The target was the sporulation initiation factor Spo0A C-terminal domain-containing protein from Lachnospiraceae.

Target sequence: MTLEEVLMEVHYLKSYKGYPCLVSCVKRVVEDETRLCEIRKRVYLPVAEEQGIKLQNLEKNLRTVRDVFQMRGGIKMLEKHLGGKHEFFIYPRELIEALADCITNE

Starting antibody Fv, heavy (HC) and light (LC) chains, each numbered sequentially: VH: QVQLVESGPEMRKPGESLKISCKTSGYTFKKYYIAWVRQLPGKGLQWMGIINLDTGKARYHPSVQGHVTMSTDSSLTTAYLQWSSLKASDTGIYYCARNRLRRSIPSLLGSWGQGTLVTVSS VL: DIQLTQSPDSLAVSLGERATINCKSSQSLLLSSVELNALAWYQHKSGQPPKLLFFWASRRASGVSDRFSGSGSGTDFTLTIDNLQAEDVALYYCQHYLRPPSNFGQGTKLEIK

The two are predicted to dock like this:
């Protein structure tokens, strides 16, 4: 599935502020998974700079995306790409990691 | 650090069975894959297939589908490649390899075993 | 299935010169969701396992000399080795990982002239 297809399934629109934030974060993780070890410095801060927003606002946008994704059945959709059982995402990083796996693993 | 240790060299006759192993050791993340890649005499590297160590599911290159079987043990730390009936054309070096990063691309091969020489001759 | 064709099959380059190896894919390797090309380069020296040099076409793996560079997009990719050293004598392979089967190119033998 493409990232666009995944977000369409949970009705997360391209016009939402979090859409470009999420796409850019996912790209950086797909490019180099080790960035997850220092995600604020190596993913969030560069993306916030790219988007012209403060880090705090980026993180707020990502929490909103995570909440929408969970509320609209997104974890079930990604279950086969997670390899284990997930009941919910505590942090947006977990959603970003799952999306990166989904779009690269078939 | 992940290390991949393959079983030792094997000599067989055509028609015989064989099972070679690739044991993973050291620090590992769950949800990783082992690929098998061979080099036949005078040939380049050939991707043979990949197995998900968590699920035991394998995908095979069409050229070896039905000829080889990939499997794992119950501890999910050892990958196996086996033939029920070897051919002389199976002579070559067989590498196991692990995807580079946890949850990254399954076929992007960052860590490699030392190779297992398989010789099949009358 | 996606096929990779390397050129040349072999080349000989003088010490200190530049070696250029090309890889052409039968289909685009672009993962459009994130605009990354699913192509890797490997070095294979006799008696050793293959060594990953580049992934995502141009991203250098850890421990790979800065004399090496990877470039290209879509269907056309290049591995370049500047200031060729004796230890660079090896077989070089491209590989895609867009979708199975994750085929390698046929290989390019690099020798010292």
């Amino acid at each position: 599935m493409t990232l666009e297809e995944v977000l369409m399934e949970v009705h997360y629109l391209k016009s939402y502020k979090g859409y470009p934030c999420l796409v850019s974060c996912v790209k950086r993780v797909v490019e180099d998974e080790t960035r997850l070890c220092e995600i604020r410095k190596r993913v969030y801060l560069p993306v916030a700079e790219e988007q012209g927003i403060k880090l705090q606002n980026l993180e707020k946008n990502l929490r909103t995306v995570r909440d929408v994704f969970q509320m609209r059945g997104g974890i079930k959709m990604l279950e086969k790409h997670l390899g284990g059982k997930h009941e919910f995402f505590i942090y947006p990083r977990e959603l970003i990691e799952a999306l990166a796996d989904c779009i690269t693993n078939e | 650090q992940v290390q991949l240790v393959e079983s030792g060299p094997e000599m067989r006759k055509p028609g015989e069975s064989l099972k070679i192993s690739c044991k993973t050791s050291g620090y590992t993340f769950k949800k990783y894959y082992i690929a098998w890649v061979r080099q036949l005499p005078g040939k380049g590297l050939q991707w043979m297939g990949i197995i998900n160590l968590d699920t035991g599911k394998a995908r095979y290159h069409p050229s070896v589908q039905g000829h080889v079987t990939m499997s794992t043990d119950s501890s999910l730390t050892t990958a196996y490649l086996q033939w029920s009936s070897l051919k002389a054309s199976d002579t070559g070096i067989y590498y196991c390899a692990r995807n580079r990063l946890r949850r990254s691309i399954p076929s992007l091969l960052g860590s490699w075993g030392q190779g297992t020489l398989v010789t099949v001759s009358s | 299935d996606i096929q990779l064709t390397q050129s040349p099959d072999s080349l000989a380059v003088s010490l200190g010169e530049r070696a250029t190896i090309n890889c052409k894919s039968s289909q685009s390797l672009l993962l459009s969701s994130v605009e990354l090309n699913a192509l890797a380069w490997y070095q294979h020296k006799s008696g050793q396992p293959p060594k990953l040099l580049f992934f995502w076409a141009s991203r250098r793996a850890s421990g790979v000399s800065d004399r090496f560079s990877g470039s290209g997009s879509g269907t056309d990719f290049t591995l370049t080795i500047d200031n060729l050293q004796a230890e660079d004598v090896a077989l070089y392979y491209c590989q895609h990982y867009l979708r199975p089967p994750s085929n390698f190119g046929q290989g390019t033998k690099l020798e010292i002239k």

All structures and binding effects described here were predicted computationally, and none was measured in a laboratory.

In the first trial, our model estimated that HC K31R/LC S33T diminished binding. Both swaps were conservative, retaining a positive charge in CDR-H1 and a hydroxyl in CDR-L1. Neither the starting design nor the variant could be placed reliably on the target, so no contacts explained the decline. The starting design remained the parent sequence.

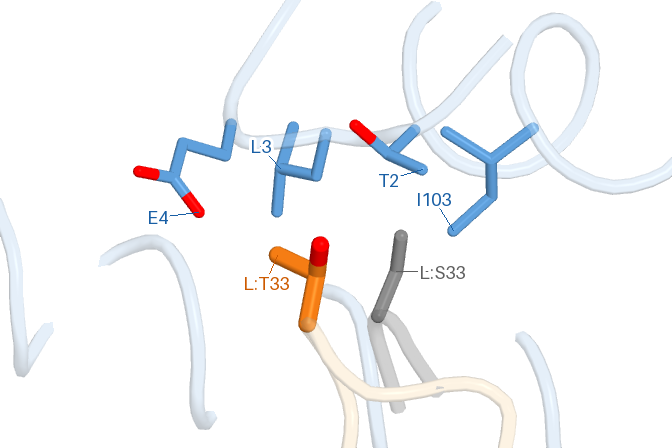
LC S33T near target Thr2, Leu3, Glu4 and Ile103, with the old side chain gray, the new one orange and target residues blue. In every panel, a dashed line is a polar contact in that particular model; some don't hold up in repeat predictions, and the text doesn't count them.

For LC P100S, predicted affinity improved over the parent sequence. The complex now had a defined pose, in which LC Ser100 of CDR-L3 hydrogen-bonded to the target's terminal Glu106 through both backbone and side chain. Proline has neither a backbone NH nor a hydroxyl, so serine plausibly supplied a missing anchor. The swap was carried forward.

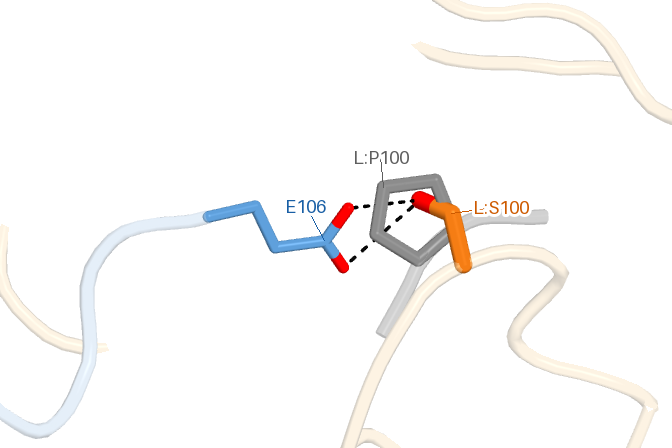
LC P100S beside target Glu106.

Modelled binding by the LC S33Y variant trailed far behind that of the parent sequence. LC Ser33 had hydrogen-bonded to the backbone of target Leu3, whereas tyrosine left no reliable pose. Its ring probably held the hydroxyl too far out for this close approach.

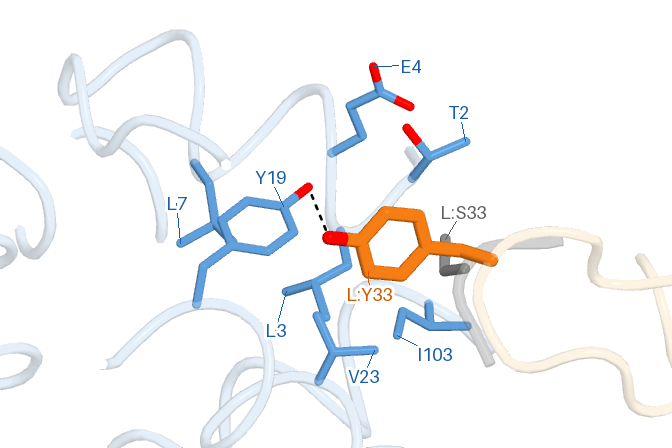
LC S33Y among target Thr2, Leu3, Glu4 and Ile103.

The LC V34E variant was predicted to bind much more loosely than the parent sequence. LC Val34, in CDR-L1, had nestled against target Val26, Lys27, Val30 and Ile103, a largely hydrophobic helical surface. Glutamate gave no dependable placement, presumably because burying a carboxylate there cost more than Lys27 could repay.

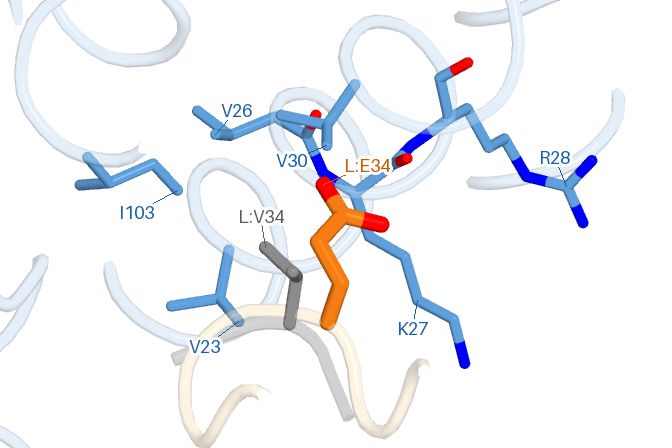
LC V34E, overlaid on the earlier pose, with target Val26, Lys27, Val30 and Ile103.

Relative to the parent sequence, LC L36Q seemed in the model to strongly disfavor complex formation. LC Leu36 had lain across target Lys27, Val30 and Glu31, and the glutamine variant had no settled pose. Although two of those residues were charged, their aliphatic stems and the valine apparently suited a nonpolar partner.

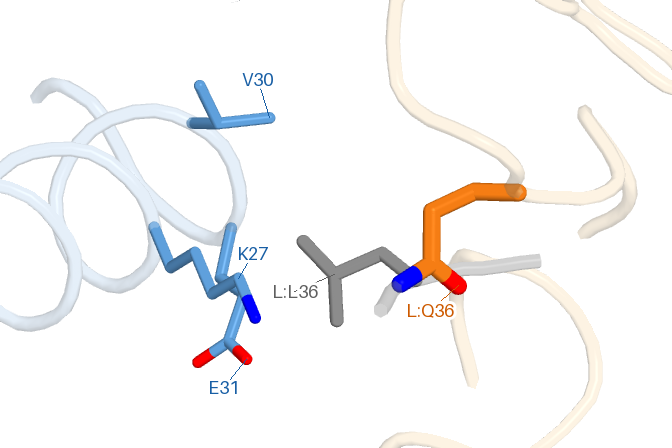
LC L36Q against target Lys27, Val30 and Glu31.

Upon LC L31N, the complex was predicted to form far less readily. LC Leu31 had only grazed target Val30, Ile103 and Thr104, yet asparagine left the pose uncertain. Such light contact hardly explained the loss; the leucine may also have supported CDR-L1 or shielded the hydrophobic patch.

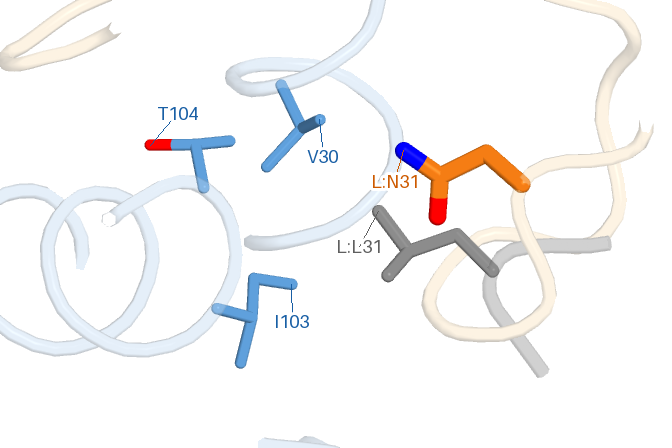
LC L31N near target Val30, Ile103 and Thr104.

Our model estimated that HC I105Q/LC W56R greatly diminished binding. HC Ile105, in CDR-H3, had rested on target Thr104. LC Trp56, in CDR-L2, had covered target Val30 and Glu31 and hydrogen-bonded to the Glu31 backbone. Both swaps traded hydrophobic surface for flexible polar groups, and no reliable pose remained, but their effects could not be separated.

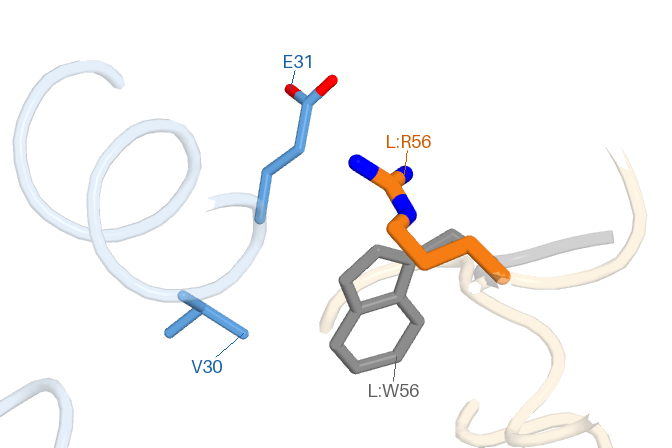
LC W56R beside target Val30 and Glu31.

For HC L101R/LC R59K, computed affinity rose above that of the parent sequence. In CDR-H3, HC Leu101 had contacted target Glu33, and arginine extended the contact to Thr34. LC Arg59, in CDR-L2, had formed salt bridges with target Glu31 and Asp32 but lay close to target Arg35 and Arg42. Lysine lost those bridges and remained near only Arg35. Broader packing or reduced repulsion may have helped, though neither swap was tested alone. Both were kept.

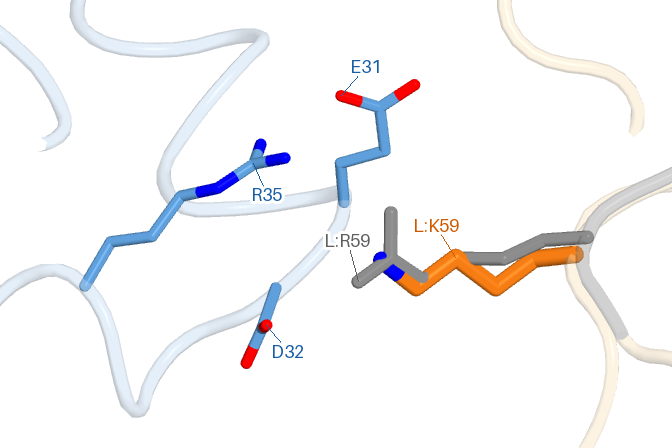
LC R59K with target Glu31, Asp32 and Arg35.

Predicted binding by the HC R100E/I105S variant resembled that of the parent sequence. HC Arg100 had made no persistent contact, and glutamate merely brushed target Glu33. At HC position 105, serine exchanged packing on target Thr104 for faint contact with Asn105 and Glu106. Elsewhere, HC Arg103 lost its salt bridge to target Glu97 but gained a backbone hydrogen bond to Asn105, and LC Ser33 bonded to target Glu4. These changes may have cancelled out, and neither swap was retained.

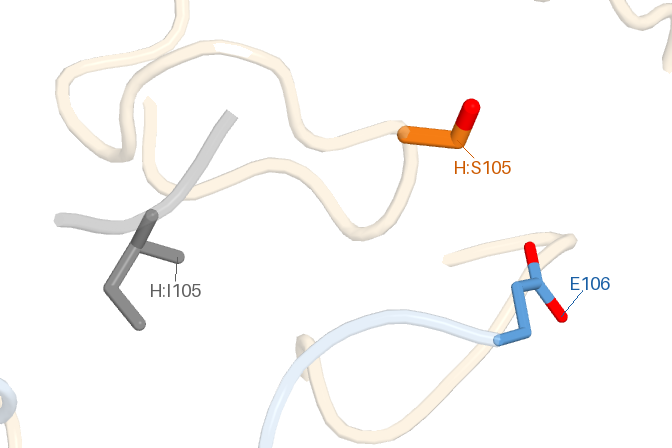
HC I105S near target Glu106, with the old binder overlaid on the new pose.

The HC S107I/LC S33Y variant was expected to bind far more loosely than the parent sequence. HC Ser107 had lacked a stable target contact, while LC Ser33 had both touched target Leu3 and bonded to its backbone. The variant could not be positioned reliably. LC S33Y had already been damaging alone, making it the likelier cause.

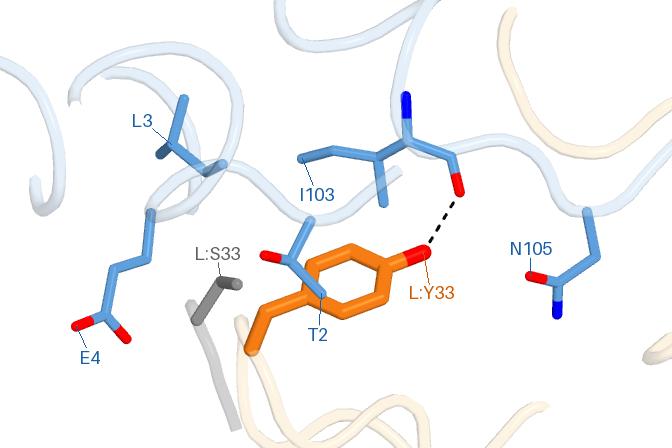
LC S33Y near target Thr2, Leu3, Glu4, Ile103 and Asn105.

Relative to the parent sequence, HC R101M/LC L36F appeared computationally to disfavor complex formation. HC Met101 only skimmed target Glu33, where arginine had engaged Glu33 and Thr34. LC Phe36 kept the leucine's partners, but neighboring LC Val34 shifted from target Val26 and Ile103 toward Val30, and HC Arg103 lost its bridge to target Glu97. Either the missing charge or the bulkier ring could have been responsible.

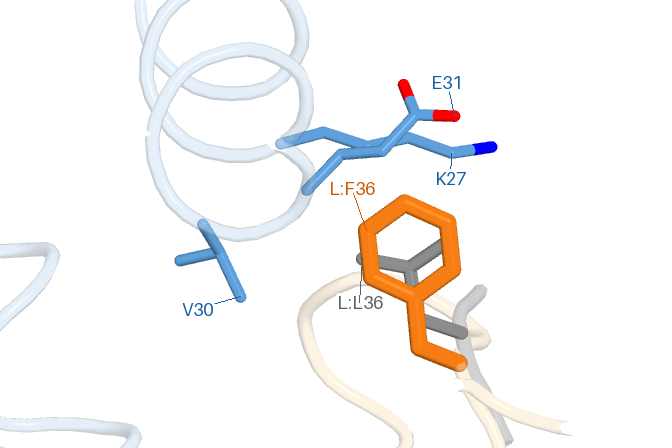
LC L36F against target Lys27, Val30 and Glu31.

Upon HC T55D, the modelled complex formed more readily. Neither threonine nor aspartate at this CDR-H2 position contacted the target steadily, so any effect was presumably indirect. LC Lys59 gained packing and a salt bridge with target Glu31, and HC Arg103 gained a backbone hydrogen bond to target Asn105, while HC Arg59 lost packing against target Glu106. The swap joined the parent sequence.

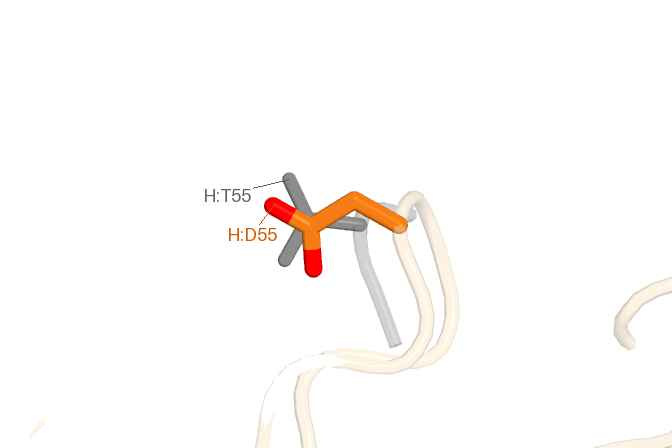
HC T55D, with the old binder overlaid on the new pose and no target residue close enough to be drawn.

Our model estimated that LC F55Y/W56R sharply diminished binding. Framework residue LC Phe55 had made only marginal contact with target Glu31, whereas LC Trp56 had covered Val30 and Glu31 and bonded to the Val30 backbone. No dependable pose survived. Although never isolated, W56R had now featured in two large declines, suggesting that a positive charge could not replace the indole, even beside a glutamate.

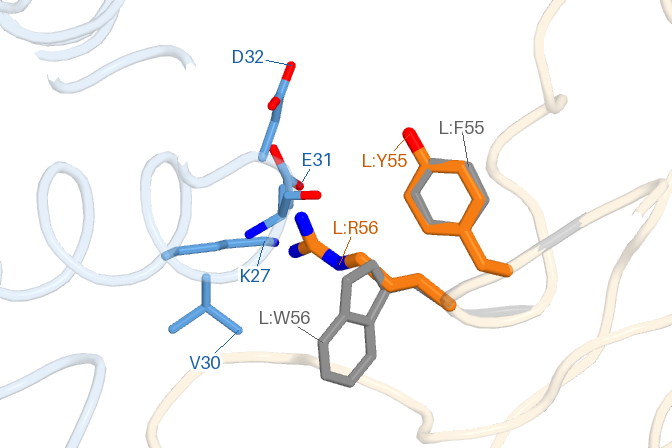
LC F55Y/W56R, overlaid on the earlier pose, with target Lys27, Val30, Glu31 and Asp32.

For LC S33N, predicted affinity declined from that of the parent sequence. Asparagine still touched target Leu3 but lost serine's hydrogen bonds to the Leu3 backbone and to Glu4. Together with the tyrosine result, this suggested that the site needed a short, precisely placed hydroxyl rather than polarity alone.

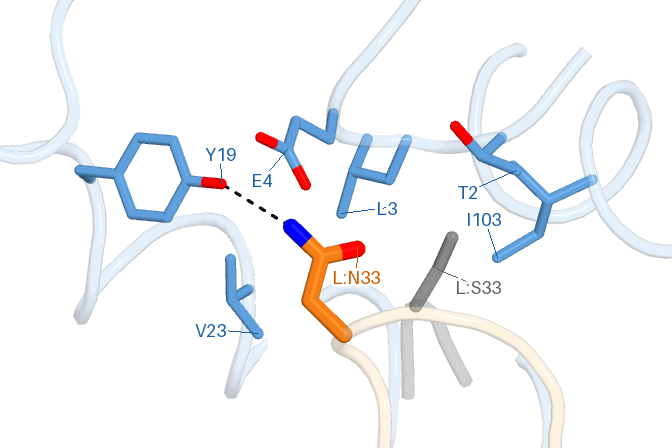
LC S33N near target Thr2, Leu3 and Glu4.

Computed binding by the HC I105S/P106F variant surpassed that of the parent sequence. HC Ile105 had by then only grazed target Asn105 and Glu106. Serine hydrogen-bonded to Asn105 through its backbone and side chain, and also to the Glu106 backbone. HC Pro106 had rested on target Glu106, whereas phenylalanine lay against Thr104 and Asn105. HC Arg101 gained a bond to the target Val29 backbone and HC Arg59 regained packing on Glu106, although HC Arg103 lost packing on target Asp101. Because I105S had brought no gain alongside R100E, removing the proline may have let the loop present the serine better, but neither swap was isolated. Both were carried forward.

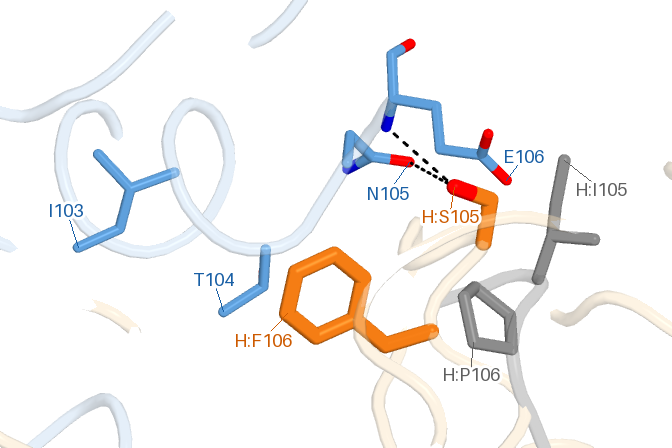
HC I105S/P106F along target Ile103, Thr104, Asn105 and Glu106.

The HC Y33W variant was predicted to bind on par with the parent sequence. HC Tyr33, in CDR-H1, had just reached target Asn105, and tryptophan made no lasting contact, while HC Ser104 gained packing on target Thr104. The position appeared peripheral, and the swap was not kept.

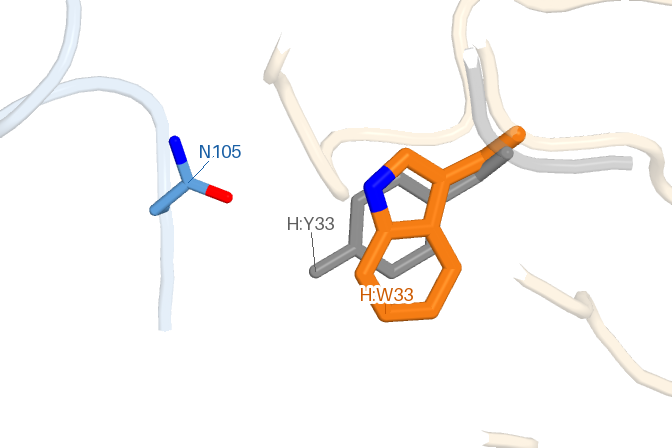
HC Y33W near target Asn105.

The best design overall combined HC T55D/L101R/I105S/P106F with LC R59K/P100S. It had a well-defined modelled interface and was predicted to bind far better than the starting design.

Final sequence: VH: QVQLVESGPEMRKPGESLKISCKTSGYTFKKYYIAWVRQLPGKGLQWMGIINLDDGKARYHPSVQGHVTMSTDSSLTTAYLQWSSLKASDTGIYYCARNRRRRSSFSLLGSWGQGTLVTVSS VL: DIQLTQSPDSLAVSLGERATINCKSSQSLLLSSVELNALAWYQHKSGQPPKLLFFWASKRASGVSDRFSGSGSGTDFTLTIDNLQAEDVALYYCQHYLRSPSNFGQGTKLEIK

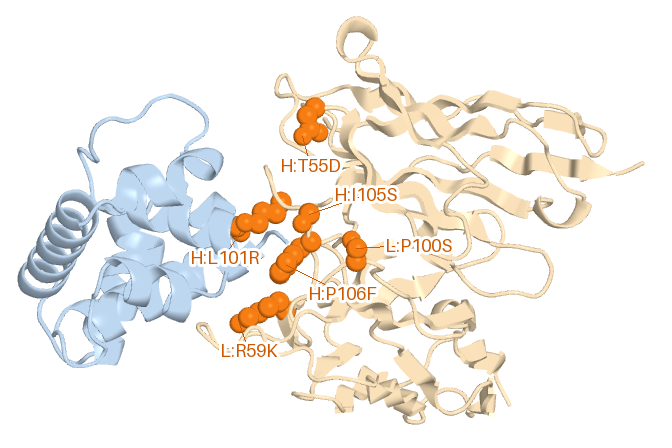
The final complex, with the target pale blue, the binder pale orange and side chains differing from the start as orange spheres.

Taken together, the predictions favored hydrophobic cover for the target's helical patch around Val26, Lys27, Val30 and Ile103, supplied by LC Leu31, Val34, Leu36 and Trp56, with a small hydroxyl at LC Ser33 beside target Leu3. At the target's C-terminus, they favored short hydrogen-bonding residues with free backbone amides, LC Ser100 and HC Ser105, next to packing by HC Phe106. Basic side chains suited the surrounding acidic residues: HC Arg101 lay against target Glu33, HC Arg102 and Arg103 paired with Glu97, the latter also with Asp101, HC Arg59 paired with Glu106, and LC Lys59 with Glu31. The predictions argued against polar or charged replacements over the hydrophobic patch, larger residues at LC position 33, proline at LC position 100 and, less certainly, loss of LC Trp56 or HC Arg101.